The target is an archaeal transcription elongation factor.

Target sequence: MARRKRRKIKVYKRKLPSIFVCPQCGHQSISVNFENSSNSGDLKVAIVKCGFEECGLSDTFEVPKRYEKVDAYCKFVDRFNSGEIG

Starting nanobody, numbered sequentially along the chain: QVQLQESGGGLVQAGGSLRLSCAASGSDTYLVYMGWYRQAPGKEREQVAGIRGKRYTRYADSVKGRFTISRDNDTVYLQMNSLKPEDTAVYYCAAGTEVYGPYFDYYDYWGQGTQVTVSS

Folding the sequences together gives this model.
Amino acid sequence: MARRKRRKIKVYKRKLPSIFVCPQCGHQSISVNFENSSNSGDLKVAIVKCGFEECGLSDTFEVPKRYEKVDAYCKFVDRFNSGEIG
Amino acid sequence: QVQLQESGGGLVQAGGSLRLSCAASGSDTYLVYMGWYRQAPGKEREQVAGIRGKRYTRYADSVKGRFTISRDNDTVYLQMNSLKPEDTAVYYCAAGTEVYGPYFDYYDYWGQGTQVTVSS
């Protein structure tokens, strides 16, 4: 049996993580921050960065204001996998 | 161990609507990726719609404007409107718990599928 735990412990669902795994280097080092968009009340700017020194992957893009960090992270990973980052 | 159970499939006339549901159970962690795939006879399985995180949605071009994916915790729905015979397929629910790695669309868990048949 794959070892994470030998016996499953019942755990209620909790908040989504705020630091994510980097799709390039694999470290849990991706942070997401939001800033206001200059011309739209419906959008904000997501700033996504890998904090691992030797990686440094980053991206910046607009998202709807209702987006949470996990949503911006998923868009970031999508953009990475499609070759739009870099 | 995550288990996915689809429901809501069936036979419908062209132009009609169906709503698929998929309930996930047995997950100790948040299911970051949930979505729907379909496979028609003789064709490869294709993504229909997905939700990543809470609100990041994607749709296949062939269903945009007709299908709407939505999510309530560990239950995902697919509202299918303006159905066409070409939408006939087995629809599979899929989910994943990982929020990392180079394969964003990799789903670890799959349901058994529910048949959708659209007659002309």

All structures and binding outcomes here were predicted by computer rather than measured.

The first mutant carried G53K in the binder's CDR2. The starting design, which served as the reference, had no reliable pose, so G53 had no identifiable partners. With G53K, the binder was predicted to grip the target more loosely. It still had no dependable pose to explain why, and the glycine stayed.

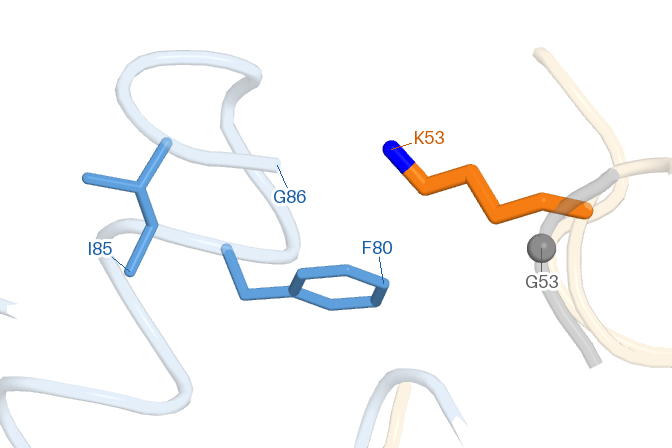
G53K near target F80, I85 and G86, with the old binder overlaid on the new pose, the old side chain gray, the new one orange and target residues blue. Each close-up shows one of several predicted models, with close polar atoms joined by dashes; a bond that most other predictions lack is treated as absent in the text.

T29Q lengthened a polar CDR1 residue whose contacts were likewise unknown. Adding it made no real difference to predicted binding. The glutamine lay against target K10, apparently to little benefit, and was not kept.

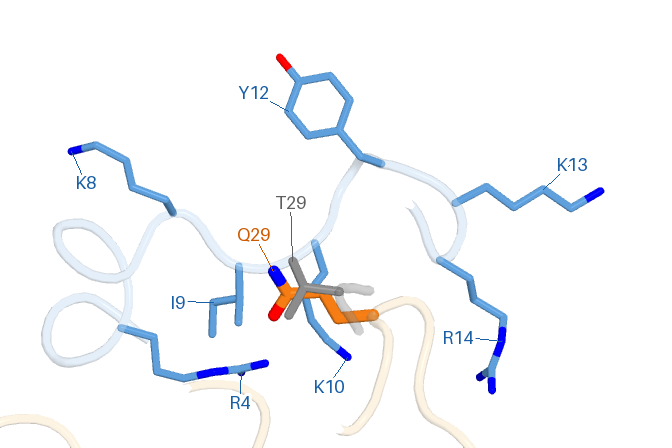
T29Q with target residues including K10, Y12 and K13.

R52K swapped one positive side chain for another in CDR2, where the arginine had no established partners. Predicted affinity went up. The binder now had a credible pose, with K52 resting on target C74 and forming a salt bridge to D78. Since the charge was unchanged, lysine's slimmer tip may simply have fitted better beside this target helix. This mutant became the reference.

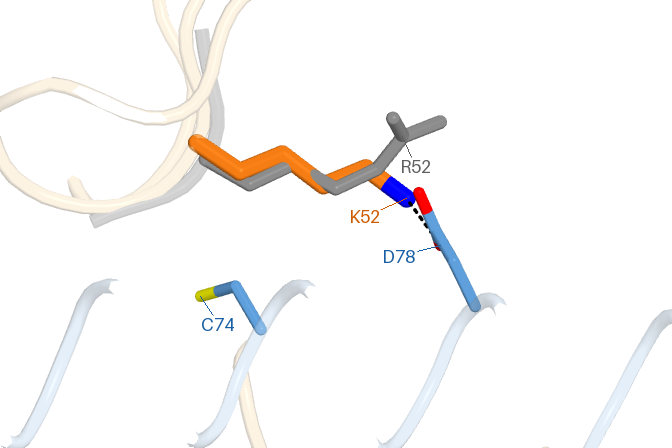
R52K with target C74 and D78.

Y106F removed the hydroxyl from a CDR3 tyrosine that had no lasting contact with the target. The change left computed affinity about where it was. The pose shifted and binder Y56 picked up contact with target D71, but F106 stayed out of the interface, which probably explains the indifference. The reference was unchanged.

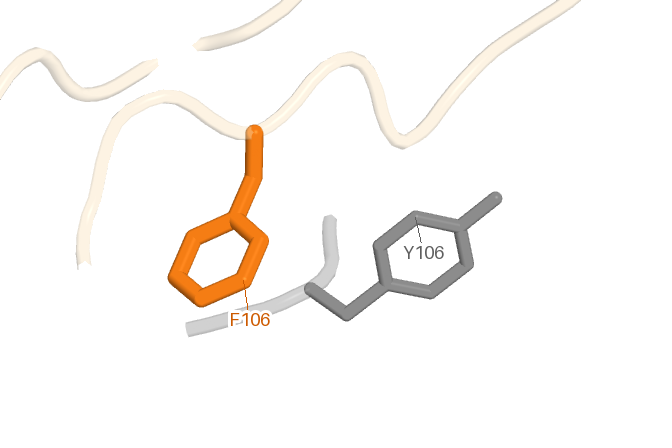
Y106F, with the old binder overlaid on the new pose and no target residue close enough to draw.

Y56R replaced a CDR2 tyrosine that packed against target Y67, C74, K75 and D78 and hydrogen-bonded to D78. Its predicted binding fell far short of the reference's. No convincing pose remained, and the mutation was dropped. Arginine could in principle pair with D78, but it likely could not reproduce the ring's fit and would bring positive charge near target K75.

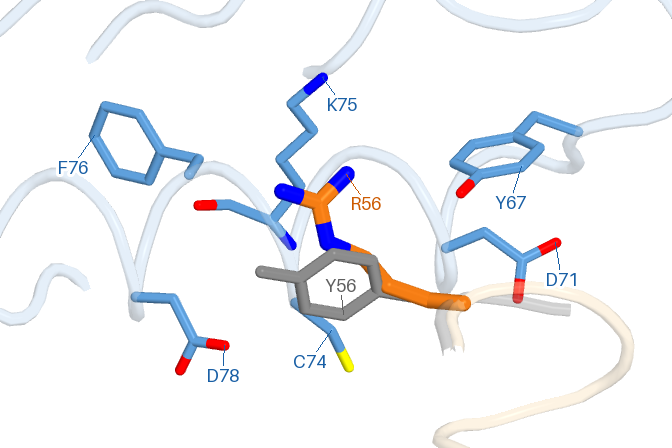
Y56R overlaid on the earlier pose, with target Y67, C74, K75 and D78.

T29Y, K54H and Y56I came together. Binder T29 only grazed target Y12, K54 formed a salt bridge to E68 and a backbone hydrogen bond to D71, and Y56 held the contacts just described. This mutant was predicted to hold the target more loosely than the reference. It had no reliable pose and was set aside. Losing the lysine's charge or the tyrosine's ring and hydroxyl could be responsible, but the effects could not be separated.

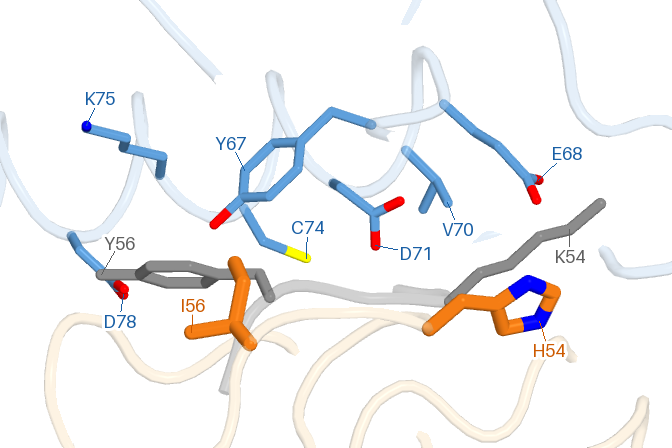
Y56I and K54H with target residues including Y67, E68, D71 and D78.

K54R altered the same CDR2 lysine, the partner of target E68 and D71, on its own. Modelled binding was essentially no different. In a shifted pose, the arginine kept both the salt bridge and the backbone hydrogen bond, and also reached target L16. Either positive residue seemed to serve, and the lysine stayed.

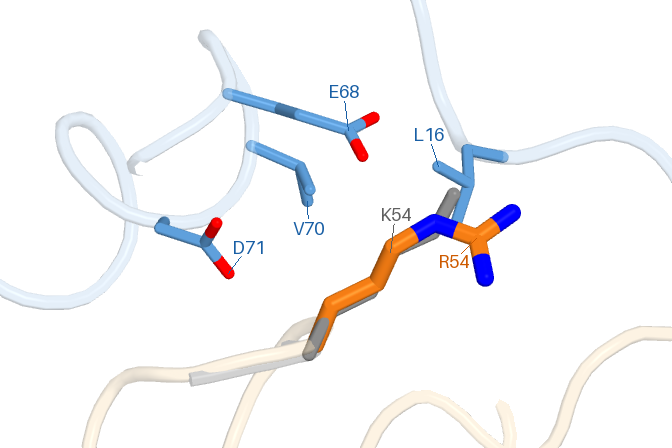
K54R with target L16, E68, V70 and D71.

F104Y added a hydroxyl to a CDR3 ring that lacked steady target contact. Predicted affinity held steady. The pose moved, placing Y104 against target V77 and N81 but also bringing binder D105 near the similarly negative target D78. The repulsion may have offset the new packing, and the mutation was not retained.

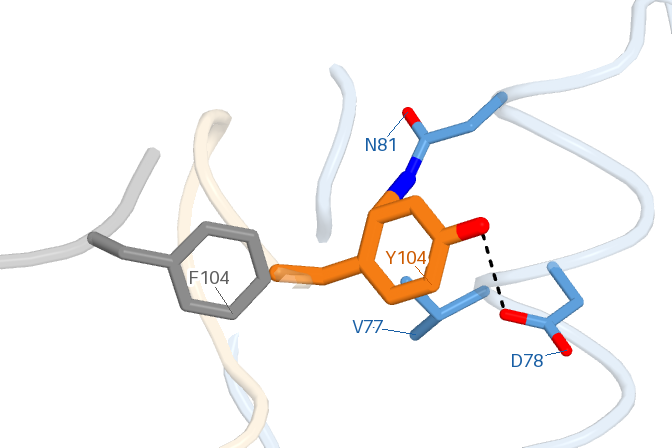
F104Y near target V77, D78 and N81, with the old binder overlaid on the new pose.

R55Y changed a CDR2 arginine that lay against target R66 and Y67. It hydrogen-bonded to R66's backbone and used its own backbone to bond to D71, while holding its positive charge close to R66's. The change increased predicted affinity. As the pose adjusted, Y55 packed on R66, Y67 and D71, keeping the bond to D71 but not the one to R66. A neutral ring probably preserved the packing while relieving the repulsion. This became the new reference.

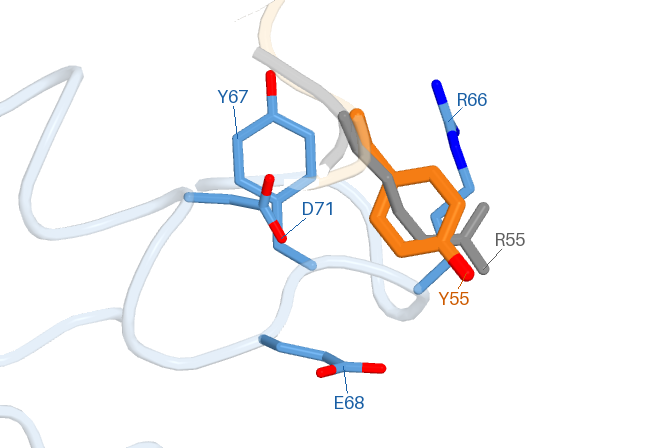
R55Y with target R66, Y67, E68 and D71.

Y100F trimmed the hydroxyl from a CDR3 tyrosine resting on target V21. Its computed binding paralleled the reference's. Phenylalanine made the same contact, suggesting that the hydroxyl added little against this nonpolar neighbor. The reference kept its tyrosine.

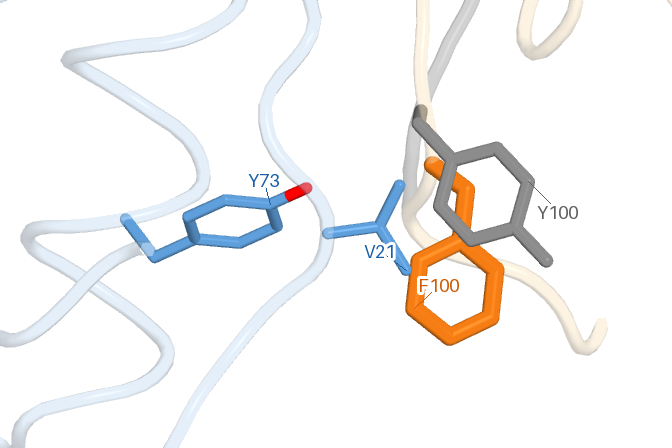
Y100F with target V21 and Y73.

Y103R put a positive charge in CDR3, where the tyrosine just brushed target D78. The binder was expected to grip about as tightly as before. The arginine found no steady partner, so the potential salt bridge went unrealized, and the mutation was left behind.

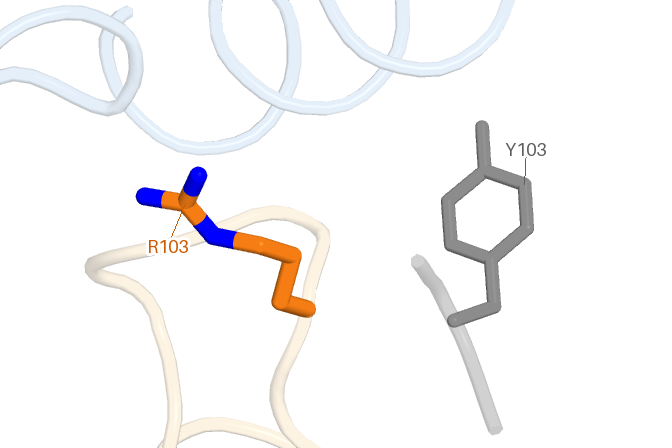
Y103R, with the old binder overlaid on the new pose and no target residue near enough to show.

V32L enlarged a CDR1 side chain that lightly touched target C74. Adding it made predicted binding tighter. Leucine reached toward target L16 and V70 as well as C74. It may have filled space over this hydrophobic patch, although all three contacts were too faint to explain the gain firmly. V32L joined the reference.

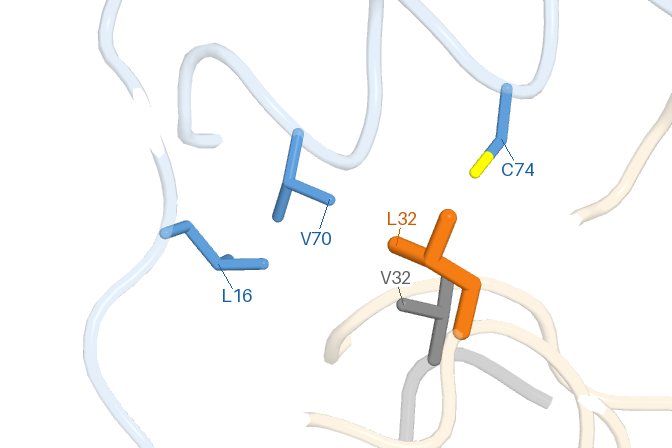
V32L with target L16, V70 and C74.

Y33R in CDR1 was combined with V99W and Y100F in CDR3. Binder Y33 had no steady contact, V99 packed on target C74, and Y100 now only skimmed P23, V77 and N81. Predicted affinity rose sharply, and all three mutations were carried forward.

In the shifted pose, W99 nestled against target L16, P17, F20, V70 and Y73, with a backbone hydrogen bond to Y73. F100 covered V21, P23 and V77, while R33 had no steady partner. Binder L32 and F104 also settled onto target C74, and Y55 onto E68. Burying a large ring among hydrophobic residues is a plausible explanation, especially as Y100F alone had changed little earlier, but V99W was never tested by itself.

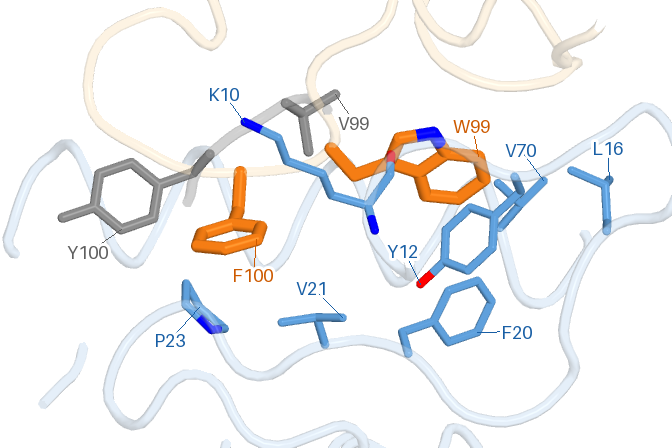
V99W and Y100F with target residues including L16, F20, V21, P23 and V70.

F100W enlarged the binder ring lying on target V21, P23 and V77. This did not appreciably alter predicted affinity. Tryptophan kept V21 and P23 but lost V77, so the site seemed to accept different aromatics without rewarding extra size. F100 remained.

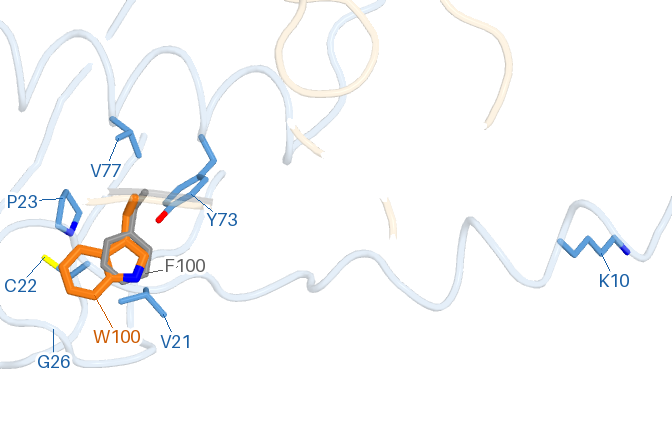
F100W with target residues including V21, P23, Y73 and V77.

Y56F removed only the hydroxyl from the binder tyrosine that packed on target Y67, C74, K75 and D78 and hydrogen-bonded to D78. The mutant underperformed the reference in predicted binding. All the packing survived, but the hydrogen bond was gone, pointing to that bond as a real contributor. The tyrosine was kept.

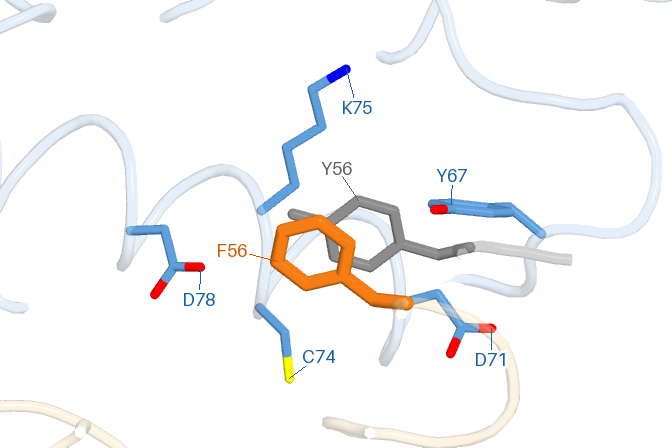
Y56F with target Y67, D71, C74, K75 and D78.

Y30F, Y55F and F104K spanned all three CDRs. Binder Y30 rested on target L16, Y55 on R66, Y67, E68 and D71, and F104 on C74, V77 and D78. Together, the mutations were predicted to loosen the grip. F30 kept its contact and F55 lost only E68, but K104 packed on N81 alone, and binder W99 lost its packing with F20, V70 and Y73. Disrupted CDR3 packing was a likely cause, though no single mutation could be blamed. None was adopted.

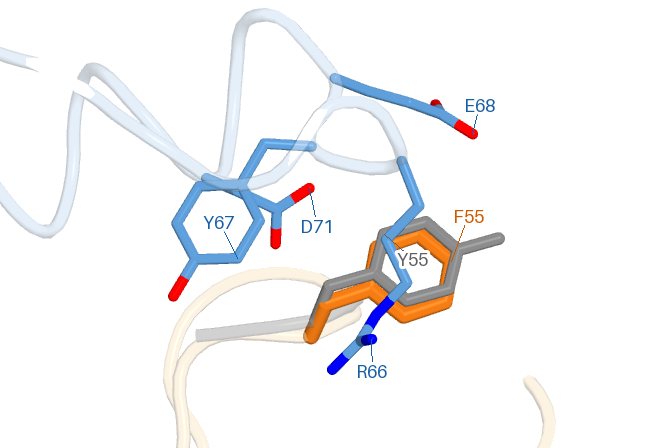
Y55F with target R66, Y67, E68 and D71.

L32D, F100I and F104Y changed three hydrophobic binder residues. L32 lay on target C74, F100 on V21, P23 and V77, and F104 on C74, V77 and D78. Modelled binding was far weaker. No trustworthy pose survived, and the reference stood. A charge against the hydrophobic patch or the loss of the ring at binder position 100 could have been costly. F104Y had been tolerated alone, but in an earlier design, so its share was also uncertain.

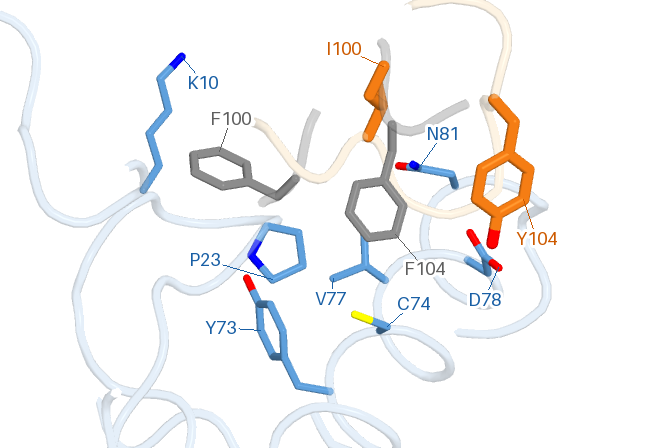
F100I and F104Y overlaid on the earlier pose, with target residues including P23, C74, V77 and D78.

The best design overall carried V32L, Y33R, R52K, R55Y, V99W and Y100F. It had a confident modelled interface and was predicted to bind far better than the starting nanobody.

Final sequence: QVQLQESGGGLVQAGGSLRLSCAASGSDTYLLRMGWYRQAPGKEREQVAGIKGKYYTRYADSVKGRFTISRDNDTVYLQMNSLKPEDTAVYYCAAGTEWFGPYFDYYDYWGQGTQVTVSS

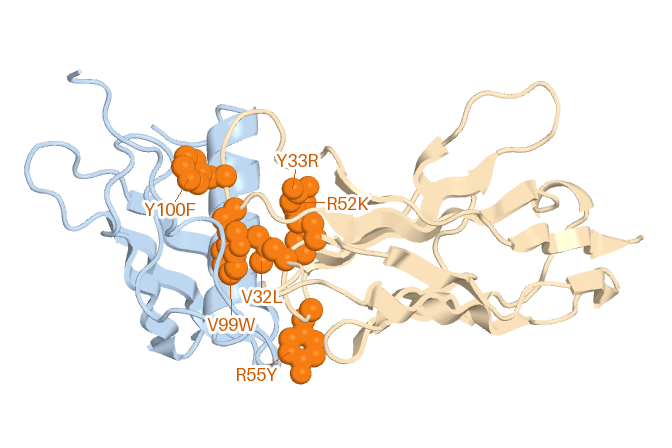
The final complex, with the target pale blue, the binder pale orange and side chains that differ from the start as orange spheres.

Against this target, the predictions favor a binder that combines hydrophobic cover with well-placed polar contacts. In CDR3, the best design put tryptophan at position 99 against the target's L16, P17, F20, V70 and Y73, with aromatics at 100 and 104 over V21, P23, C74 and V77. Position 100 tolerated different rings. In CDR1, leucine at 32 was preferred to valine beside target C74.

In CDR2, the predictions favor lysine at 52 for target D78, lysine or arginine at 54 for E68, and a neutral ring at 55 beside R66. Position 56 called for tyrosine, supplying both packing and a hydrogen bond to D78. Binder R58 and framework D74 added salt bridges to target D78 and R14, respectively, though neither was varied.

The predictions argue against replacing binder Y56 or placing positive charge next to target R66. More tentatively, since the evidence came from combined mutations, they discourage charged residues at binder positions 32 and 104 and giving up the ring at 100.